Target, Mth938-like domain-containing protein from Thermodesulfobacteriota: MAHIDDYSFGSMTIDGHAFHEDVTIVRGKAAGGWWRKSGHLAGIQDLKDVVAARPKVLVLGTGSSGLLQIDPALPGLLREQGIELIAQPTPQAVATFNRLAQQSLDVAGAFHLTC

Starting design, a 78-residue minibinder: SYSFKSAEEFIERVRKELPDFIVTDEFINLVNEAAKTLEDRAFEILMAYADKNIDDVEDRKKFHKMFMAFRKFLLANQ

The predicted pose of the binder on its target:
Amino acid sequence: MAHIDDYSFGSMTIDGHAFHEDVTIVRGKAAGGWWRKSGHLAGIQDLKDVVAARPKVLVLGTGSSGLLQIDPALPGLLREQGIELIAQPTPQAVATFNRLAQQSLDVAGAFHLTC
Amino acid sequence: SYSFKSAEEFIERVRKELPDFIVTDEFINLVNEAAKTLEDRAFEILMAYADKNIDDVEDRKKFHKMFMAFRKFLLANQ
């Protein structure tokens, strides 16, 4: 299981590895380079690897102050794939992800690290 | 990797590296506010402006690198 050790503006440590780009955690594997088609909006097109993994929950971190917008269609589209979306500002999303992962829930993460 | 010695140098580097991005008075004011105040909110507003106004993914990656280096410079010299 992946664990998020620390988060601050622009930086996240996951299982002892530092990331300085937006990051996903899918099937317990963290990967940097989560770049969206739009700089300010997250949509289903940005989450292909998450959808392919078919987690029960996606925790989406919307930035240090929650400024990343969510495509209004995204929750419904994920639900059609059996995925519940929990979108929160990234500080809160970190706590949610770690709690769900510790409970052995099938959870993926996608985290915006700046604003 | 990028390094900077001033807000003016950062702005000029953005002009050079991102030729399709229009450096507006609004952008300049946001850079100067971040450099003046060194507050997280000012850095957030600047980064949010860039996220909305730089459409190309490769240009956003380039801006992100310049921004993080500039912020590091500013915080190291506070």

The site is made of target loops, including F9–G10, H20–E21, W35–H40, S64–L67 and the segment ending at C115. The binder meets it with helices 3 and 4. On helix 3, E44 hydrogen-bonds to target S64 and S65, M47 lies against target C115, and D51 against target G39. On helix 4, R60 and H64 hydrogen-bond to the target backbone, K61 rests on target W35, and F67, M68 and R71 cover target F9 and G10. All structures and outcomes here are computed rather than measured, and real binding may differ.

Trial 1 makes I45K and N53H in helix 3, and the pair is predicted to improve binding over the starting design. Neither position keeps in contact with the target before or after, so the contacts do not explain the gain. Both edits are carried forward.

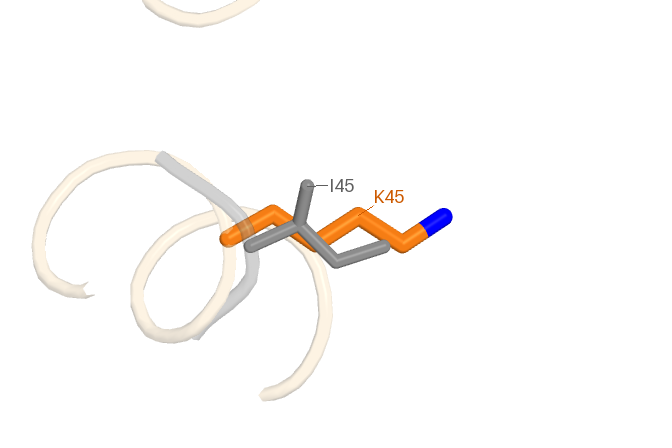
I45K, with no target residue near enough to draw; close-ups show the old side chain in gray, the new one in orange and target residues in blue. Only one of the repeated predictions is pictured each time, with dashes for its possible hydrogen bonds; the text goes by what most predictions agree on, which may be fewer bonds.

Trial 2 combines D40T and R71W, and the variant is predicted to bind more weakly than the best design so far. In helix 3, D40 only grazes target F9, whereas T40 sits against it. In helix 4, W71 contacts the same ring that R71 does. Adding nonpolar surface around target F9 thus brings no benefit here, though either edit could be responsible. Neither is kept.

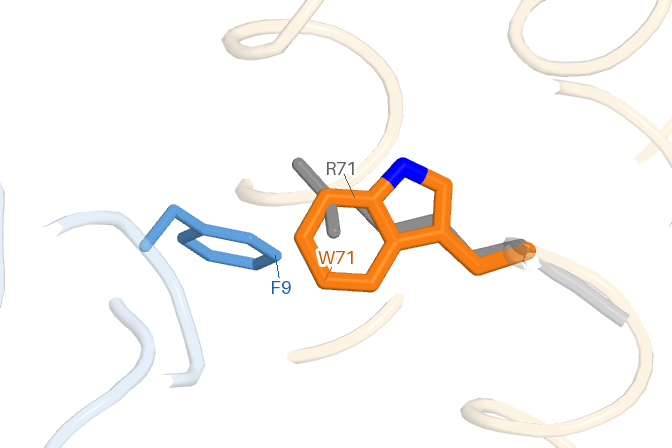
R71W beside target F9.

In trial 3, E44R with R60M is predicted to impair binding greatly, and the binder can no longer be placed reliably on the target. Before the edits, E44 accepts hydrogen bonds from target S64 and S65, while R60 donates them to the backbone of target R36 and K37. Arginine cannot act as the acceptor, nor methionine as the donor, so two polar anchors are probably lost together. The pair is discarded.

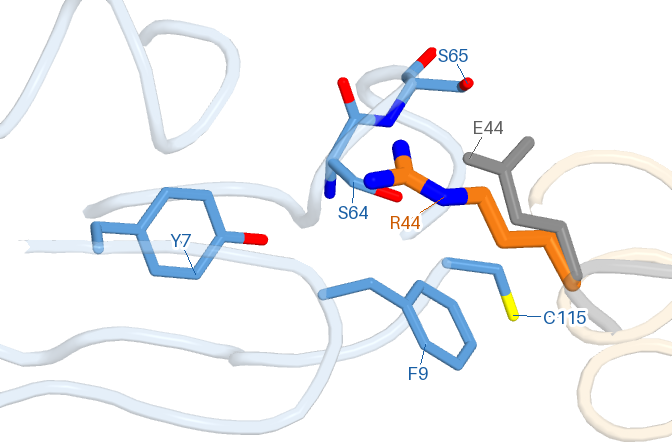
E44R, laid onto the earlier design's pose, with target Y7, F9, S64, S65 and C115.

Trial 4 introduces D40S and F67H. The variant is predicted to bind far more weakly and is dropped. Its position on the target is uncertain, so only the old contacts can be read: D40 brushes target F9, and F67 rests against it. A smaller, more polar histidine may be a poor partner for that ring, but this trial cannot separate the two edits.

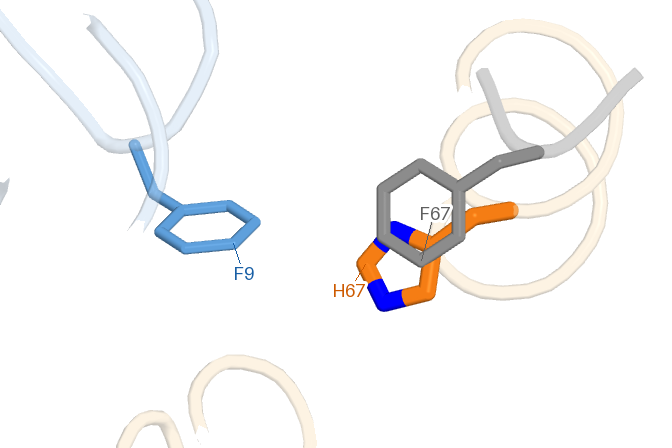
F67H beside target F9.

Trial 5 pairs E44R with R60E, which is predicted to impair binding severely. No dependable bound arrangement emerges. Swapping the two residues preserves the binder's net charge, but would put a donor by the target serines and a carboxylate by the backbone carbonyls of target R36 and K37. This suggests that the placement of each group matters more than total charge. The swap is not retained.

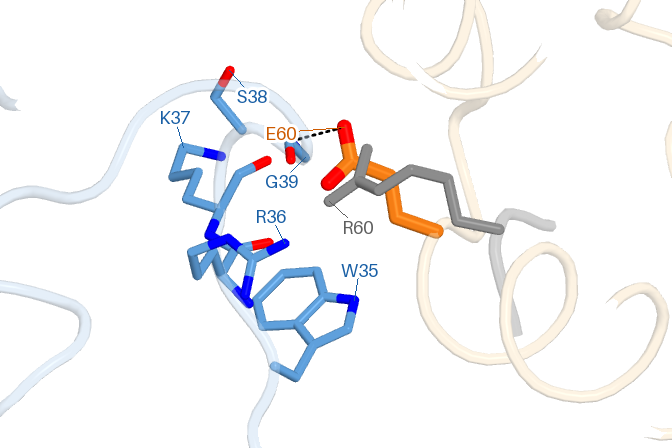
R60E with target W35, R36, K37, S38 and G39.

With D40G and D55A, the trial 6 variant is predicted to bind much more weakly. G40 gives up the faint contact of D40 with target F9, while A55, in a binder loop, skims target K37 just as D55 does. Binder M47 also loses its contact with target T114. Glycine may loosen helix 3, and alanine removes a negative charge near a target lysine, but these small contact changes do not fully explain so large a loss. Both edits are set aside.

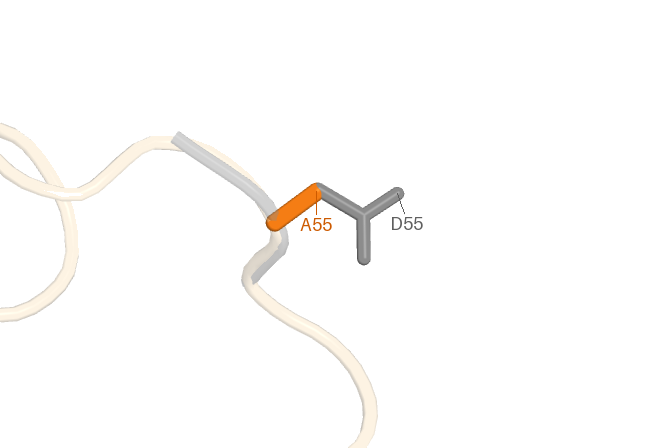
D55A, with no target residue near enough to draw.

Trial 7 tests I54F and R60Q, and a large impairment of binding is predicted. In the binder loop, position 54 gains a hydrogen bond from its backbone to target H40. Q60 lies against target W35 and G39 and bonds to the G39 backbone, but lacks the bonds of R60 to the backbone of target R36 and K37. Binder E44 also parts from target C115, and binder D51 from target G39. The shorter, neutral glutamine seems unable to stand in for arginine's reach and multiple donors, although I54F may contribute. Neither edit is kept.

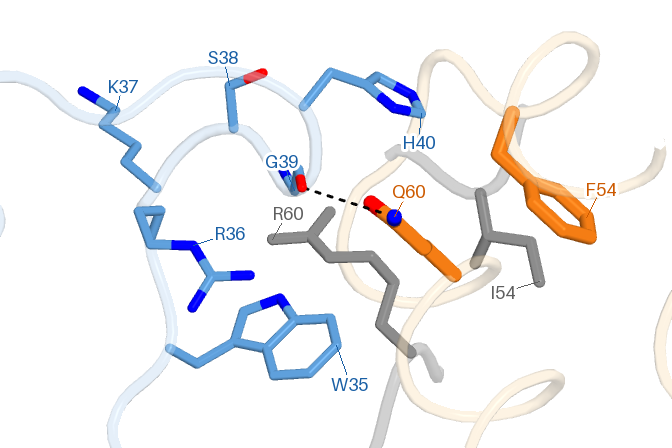
R60Q and I54F with target W35, R36, K37, S38, G39 and H40.

Trial 8 makes the single edit F43M in helix 3, which is predicted to impair binding. F43 leans on target F9, whereas M43 has no lasting contact with the target. Methionine is also hydrophobic, so the loss suggests that the broad, rigid ring is what suits this position. F43 stays.

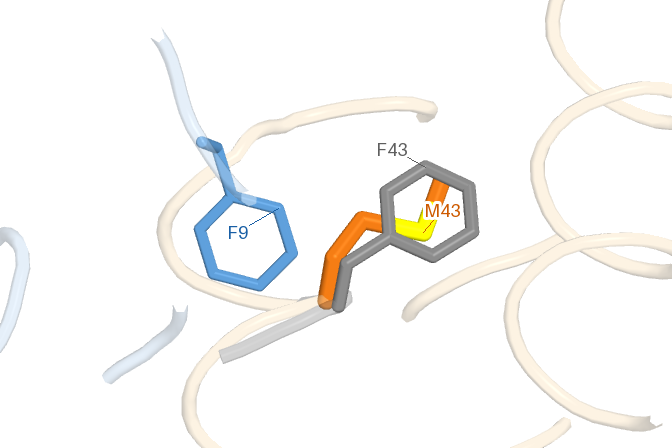
F43M beside target F9.

For F43Y with R60E, in trial 9, the prediction is much weaker binding, and the complex is too uncertain to show new contacts. Tyrosine retains the ring that meets target F9 but adds a hydroxyl, while glutamate cannot donate the hydrogen bonds that R60 makes. The other losses involving position 60 make R60E the likelier cause, leaving the effect of tyrosine unknown. Both are dropped.

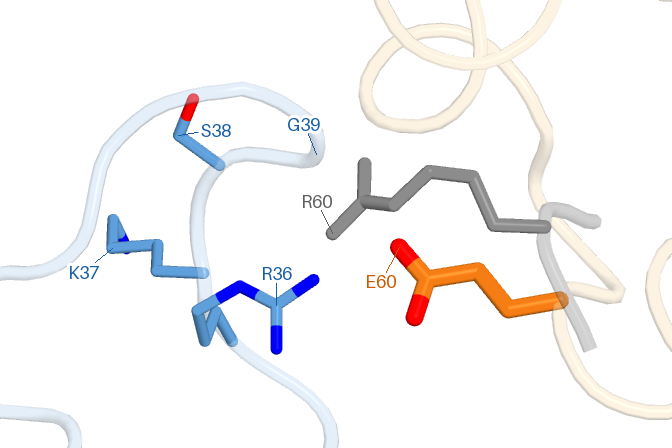
R60E, laid onto the earlier design's pose, with target R36, K37, S38 and G39.

Trial 10 brings in I22P and M47K, and the variant is predicted to bind more tightly. Position 22, in a binder loop, stays clear of the target with either residue. In helix 3, M47 lies along target T114 and C115; K47 keeps both contacts and adds a hydrogen bond to T114. Lysine's hydrocarbon stem can take the place of methionine while its amine reaches a polar partner. That plausibly explains the gain, though proline could also help by stiffening its loop. Both edits join the best design so far.

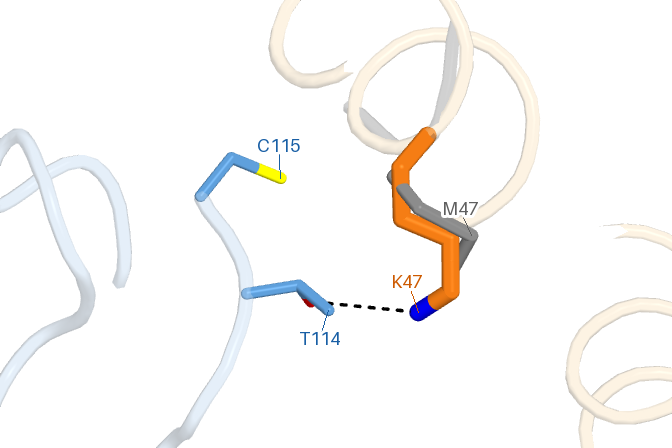
M47K with target T114 and C115.

In trial 11, D40E and R71H together are predicted to impair binding sharply. The longer E40 reaches target F9 and hydrogen-bonds to target S64, and H71 keeps the contact of R71 with F9. Their neighbors rearrange, however. Binder E44 loses its bond to S64 and touches target L67, and binder F43 and E44 both leave F9, which binder M68 now meets. E40 may be competing with E44 for the serine, so that its new bond only replaces an existing one. The pair is not kept.

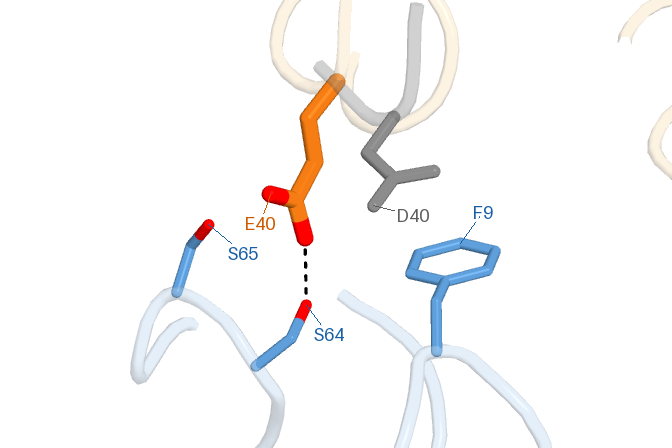
D40E with target F9, S64 and S65.

Trial 12 changes one helix 3 residue, A48Q, and the variant is predicted to bind more weakly. A48 sits against target C115. Q48 keeps that contact and extends to target L67, but binder D51 comes away from target G39. The larger side chain may prop the helix off the surface, or place a polar amide unfavorably beside a leucine. Alanine is retained.

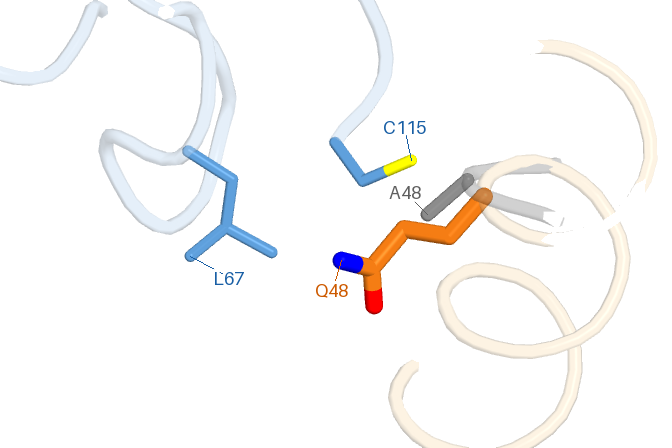
A48Q with target L67 and C115.

E44R and K47R, the edits of trial 13, are predicted to impair binding greatly, leaving the binder without a well-defined place on the target. K47R preserves the charge beside target T114 but enlarges the tip of the side chain. E44R removes the acceptor for target S64 and S65 and puts a second positive charge one helical turn away. It is the more drastic change and the likelier cause. Neither is adopted.

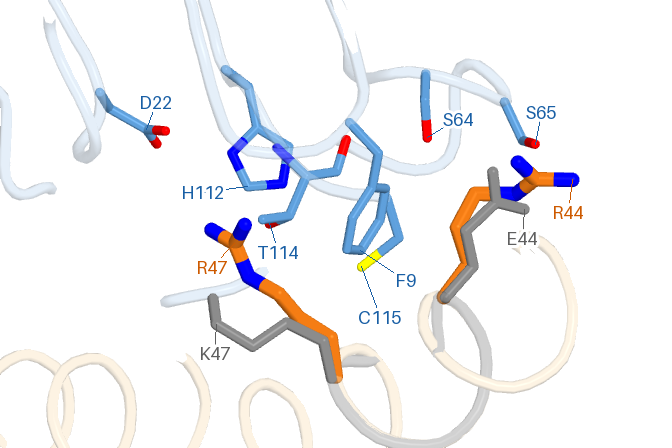
E44R and K47R, laid onto the earlier design's pose, with target F9, D22, S64, S65, H112, T114 and C115.

Trial 14 combines D40N with E44K. Far weaker binding is predicted, again with no trustworthy arrangement of the complex. D40 has only a glancing contact with target F9, whereas E44 fits against target F9 and C115 and bonds to both serines. Lysine, like arginine, cannot accept those bonds, which points to position 44 without clearing D40N. The edits are discarded.

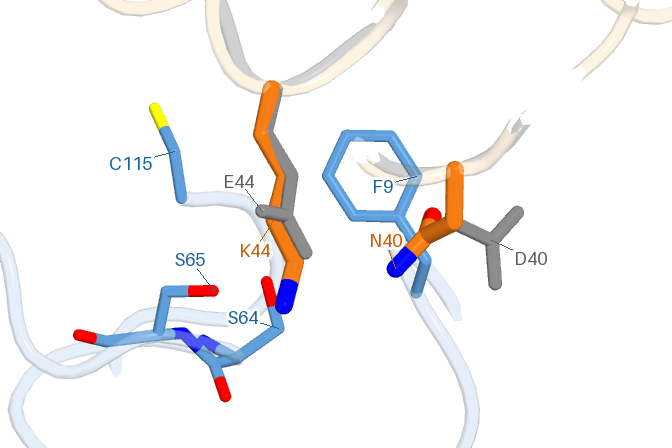
E44K and D40N, laid onto the earlier design's pose, with target F9, S64, S65 and C115.

Trial 15 makes F67L alone, and it is predicted to impair binding severely. F67 contacts target F9 from helix 4, but with leucine there the binder's placement becomes unreliable. Since leucine is nonpolar, hydrophobicity alone appears insufficient. Taken with the histidine variant, this suggests a need for both the size and the nonpolar face of a phenyl ring. F67 is kept.

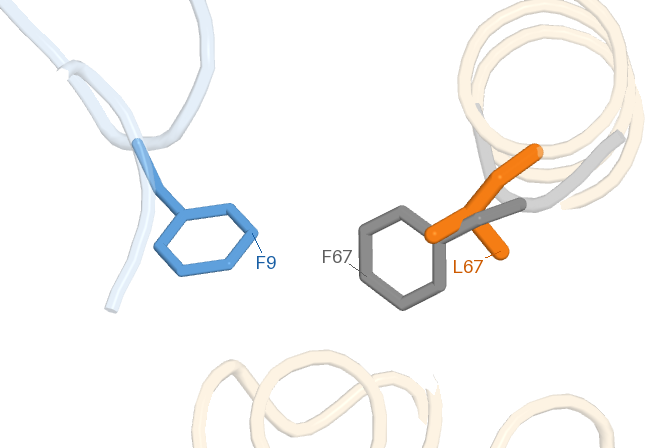
F67L beside target F9.

The trial 16 variant carries A35V in helix 2 and F63Y in helix 4, and is predicted to bind much more weakly. Neither the old nor the new side chains have a persistent target contact, so the interface offers no explanation. Both edits add bulk and might disturb how the binder's helices fit together. They are not carried forward.

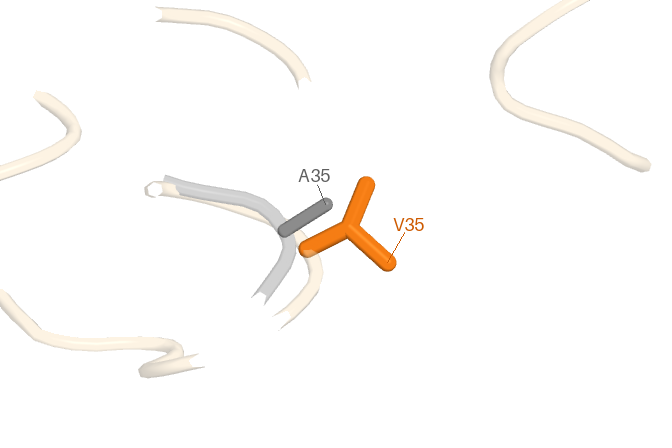
A35V, with no target residue near enough to draw.

In trial 17, L38G is predicted to improve binding. The position lies in the loop leading into helix 3, and neither leucine nor glycine engages the target. Glycine allows backbone angles that other residues disfavor and may ease the turn, but the contacts cannot confirm this. The edit becomes part of the best design so far.

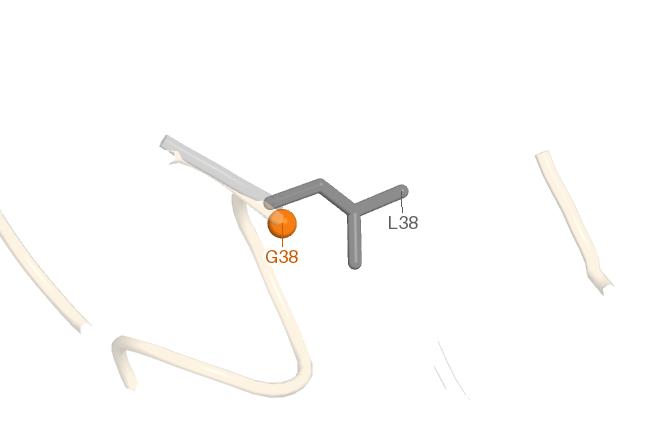
L38G, with no target residue near enough to draw.

Trial 18 makes E44Y and K47R, which are predicted to impair binding greatly. The binder shifts on the target. Y44 lies against target H40, L67 and C115, without the serine bonds of E44. R47 trades the bond to target T114 for bonds to target H112 and the backbone of G39 and C115, but approaches the like charge of target R36. In the shifted complex, binder D40 bonds to target S65 and binder F67 reaches target C115, while binder F43 leaves target F9 and binder R60 slides from target S38 and G39 toward W35. The new contacts apparently cannot offset the lost anchoring and the repulsion. Neither edit is kept.

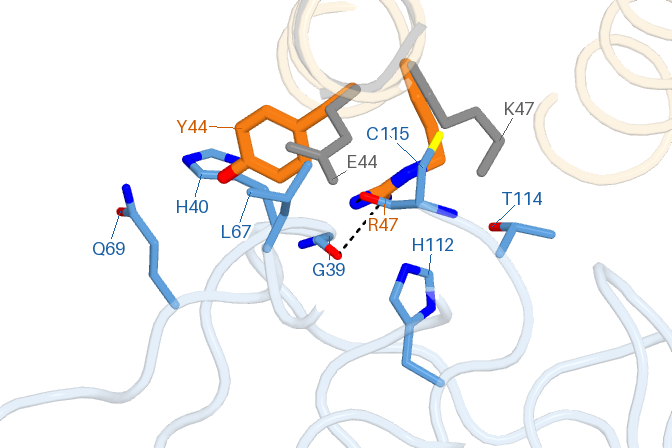
E44Y and K47R, with the old binder laid onto the new pose, beside target G39, H40, L67, Q69, H112, T114 and C115.

The best design overall is that of trial 17, carrying I22P, L38G, I45K, M47K and N53H. It is predicted to bind far more tightly than the starting design, and its interface is modelled with confidence.

Final design: SYSFKSAEEFIERVRKELPDFPVTDEFINLVNEAAKTGEDRAFEKLKAYADKHIDDVEDRKKFHKMFMAFRKFLLANQ

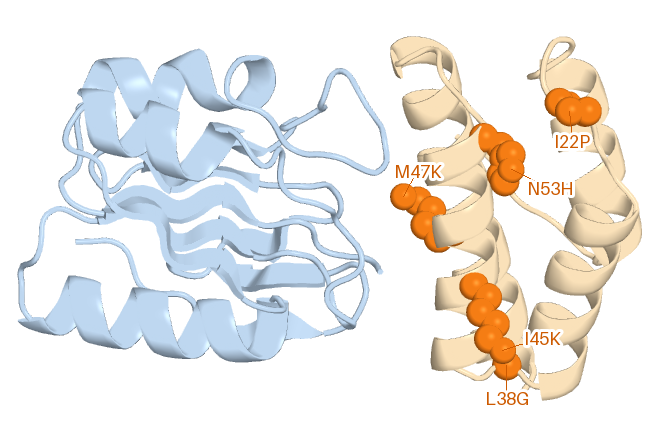
The whole final complex, with the target in pale blue, the binder in pale orange and side chains that differ from the start as orange spheres.

Against this target, the predictions favor a binder that surrounds target F9 with aromatic rings and holds the neighboring loops with hydrogen bonds. Single edits support phenylalanine at binder positions 43 and, most strongly, 67, and a small residue at 48 beside target C115. Paired edits point to glutamate at 44 as the acceptor for target S64 and S65, arginine at 60 as the donor to the backbone of target R36 and K37, and lysine at 47 against target T114 and C115. Binder D51, K61, H64, M68 and R71 complete the interface, though none is tested alone. Away from the target, glycine at loop position 38 is favored.

The predictions disfavor aliphatic replacements for the two phenylalanines, a positive or aromatic residue at 44, a shorter or acidic one at 60, and glutamine at 48. Every variant that replaces binder D40 or R71 also fares worse, always with a second edit present. An added contact is of little use when it displaces one that is already well placed.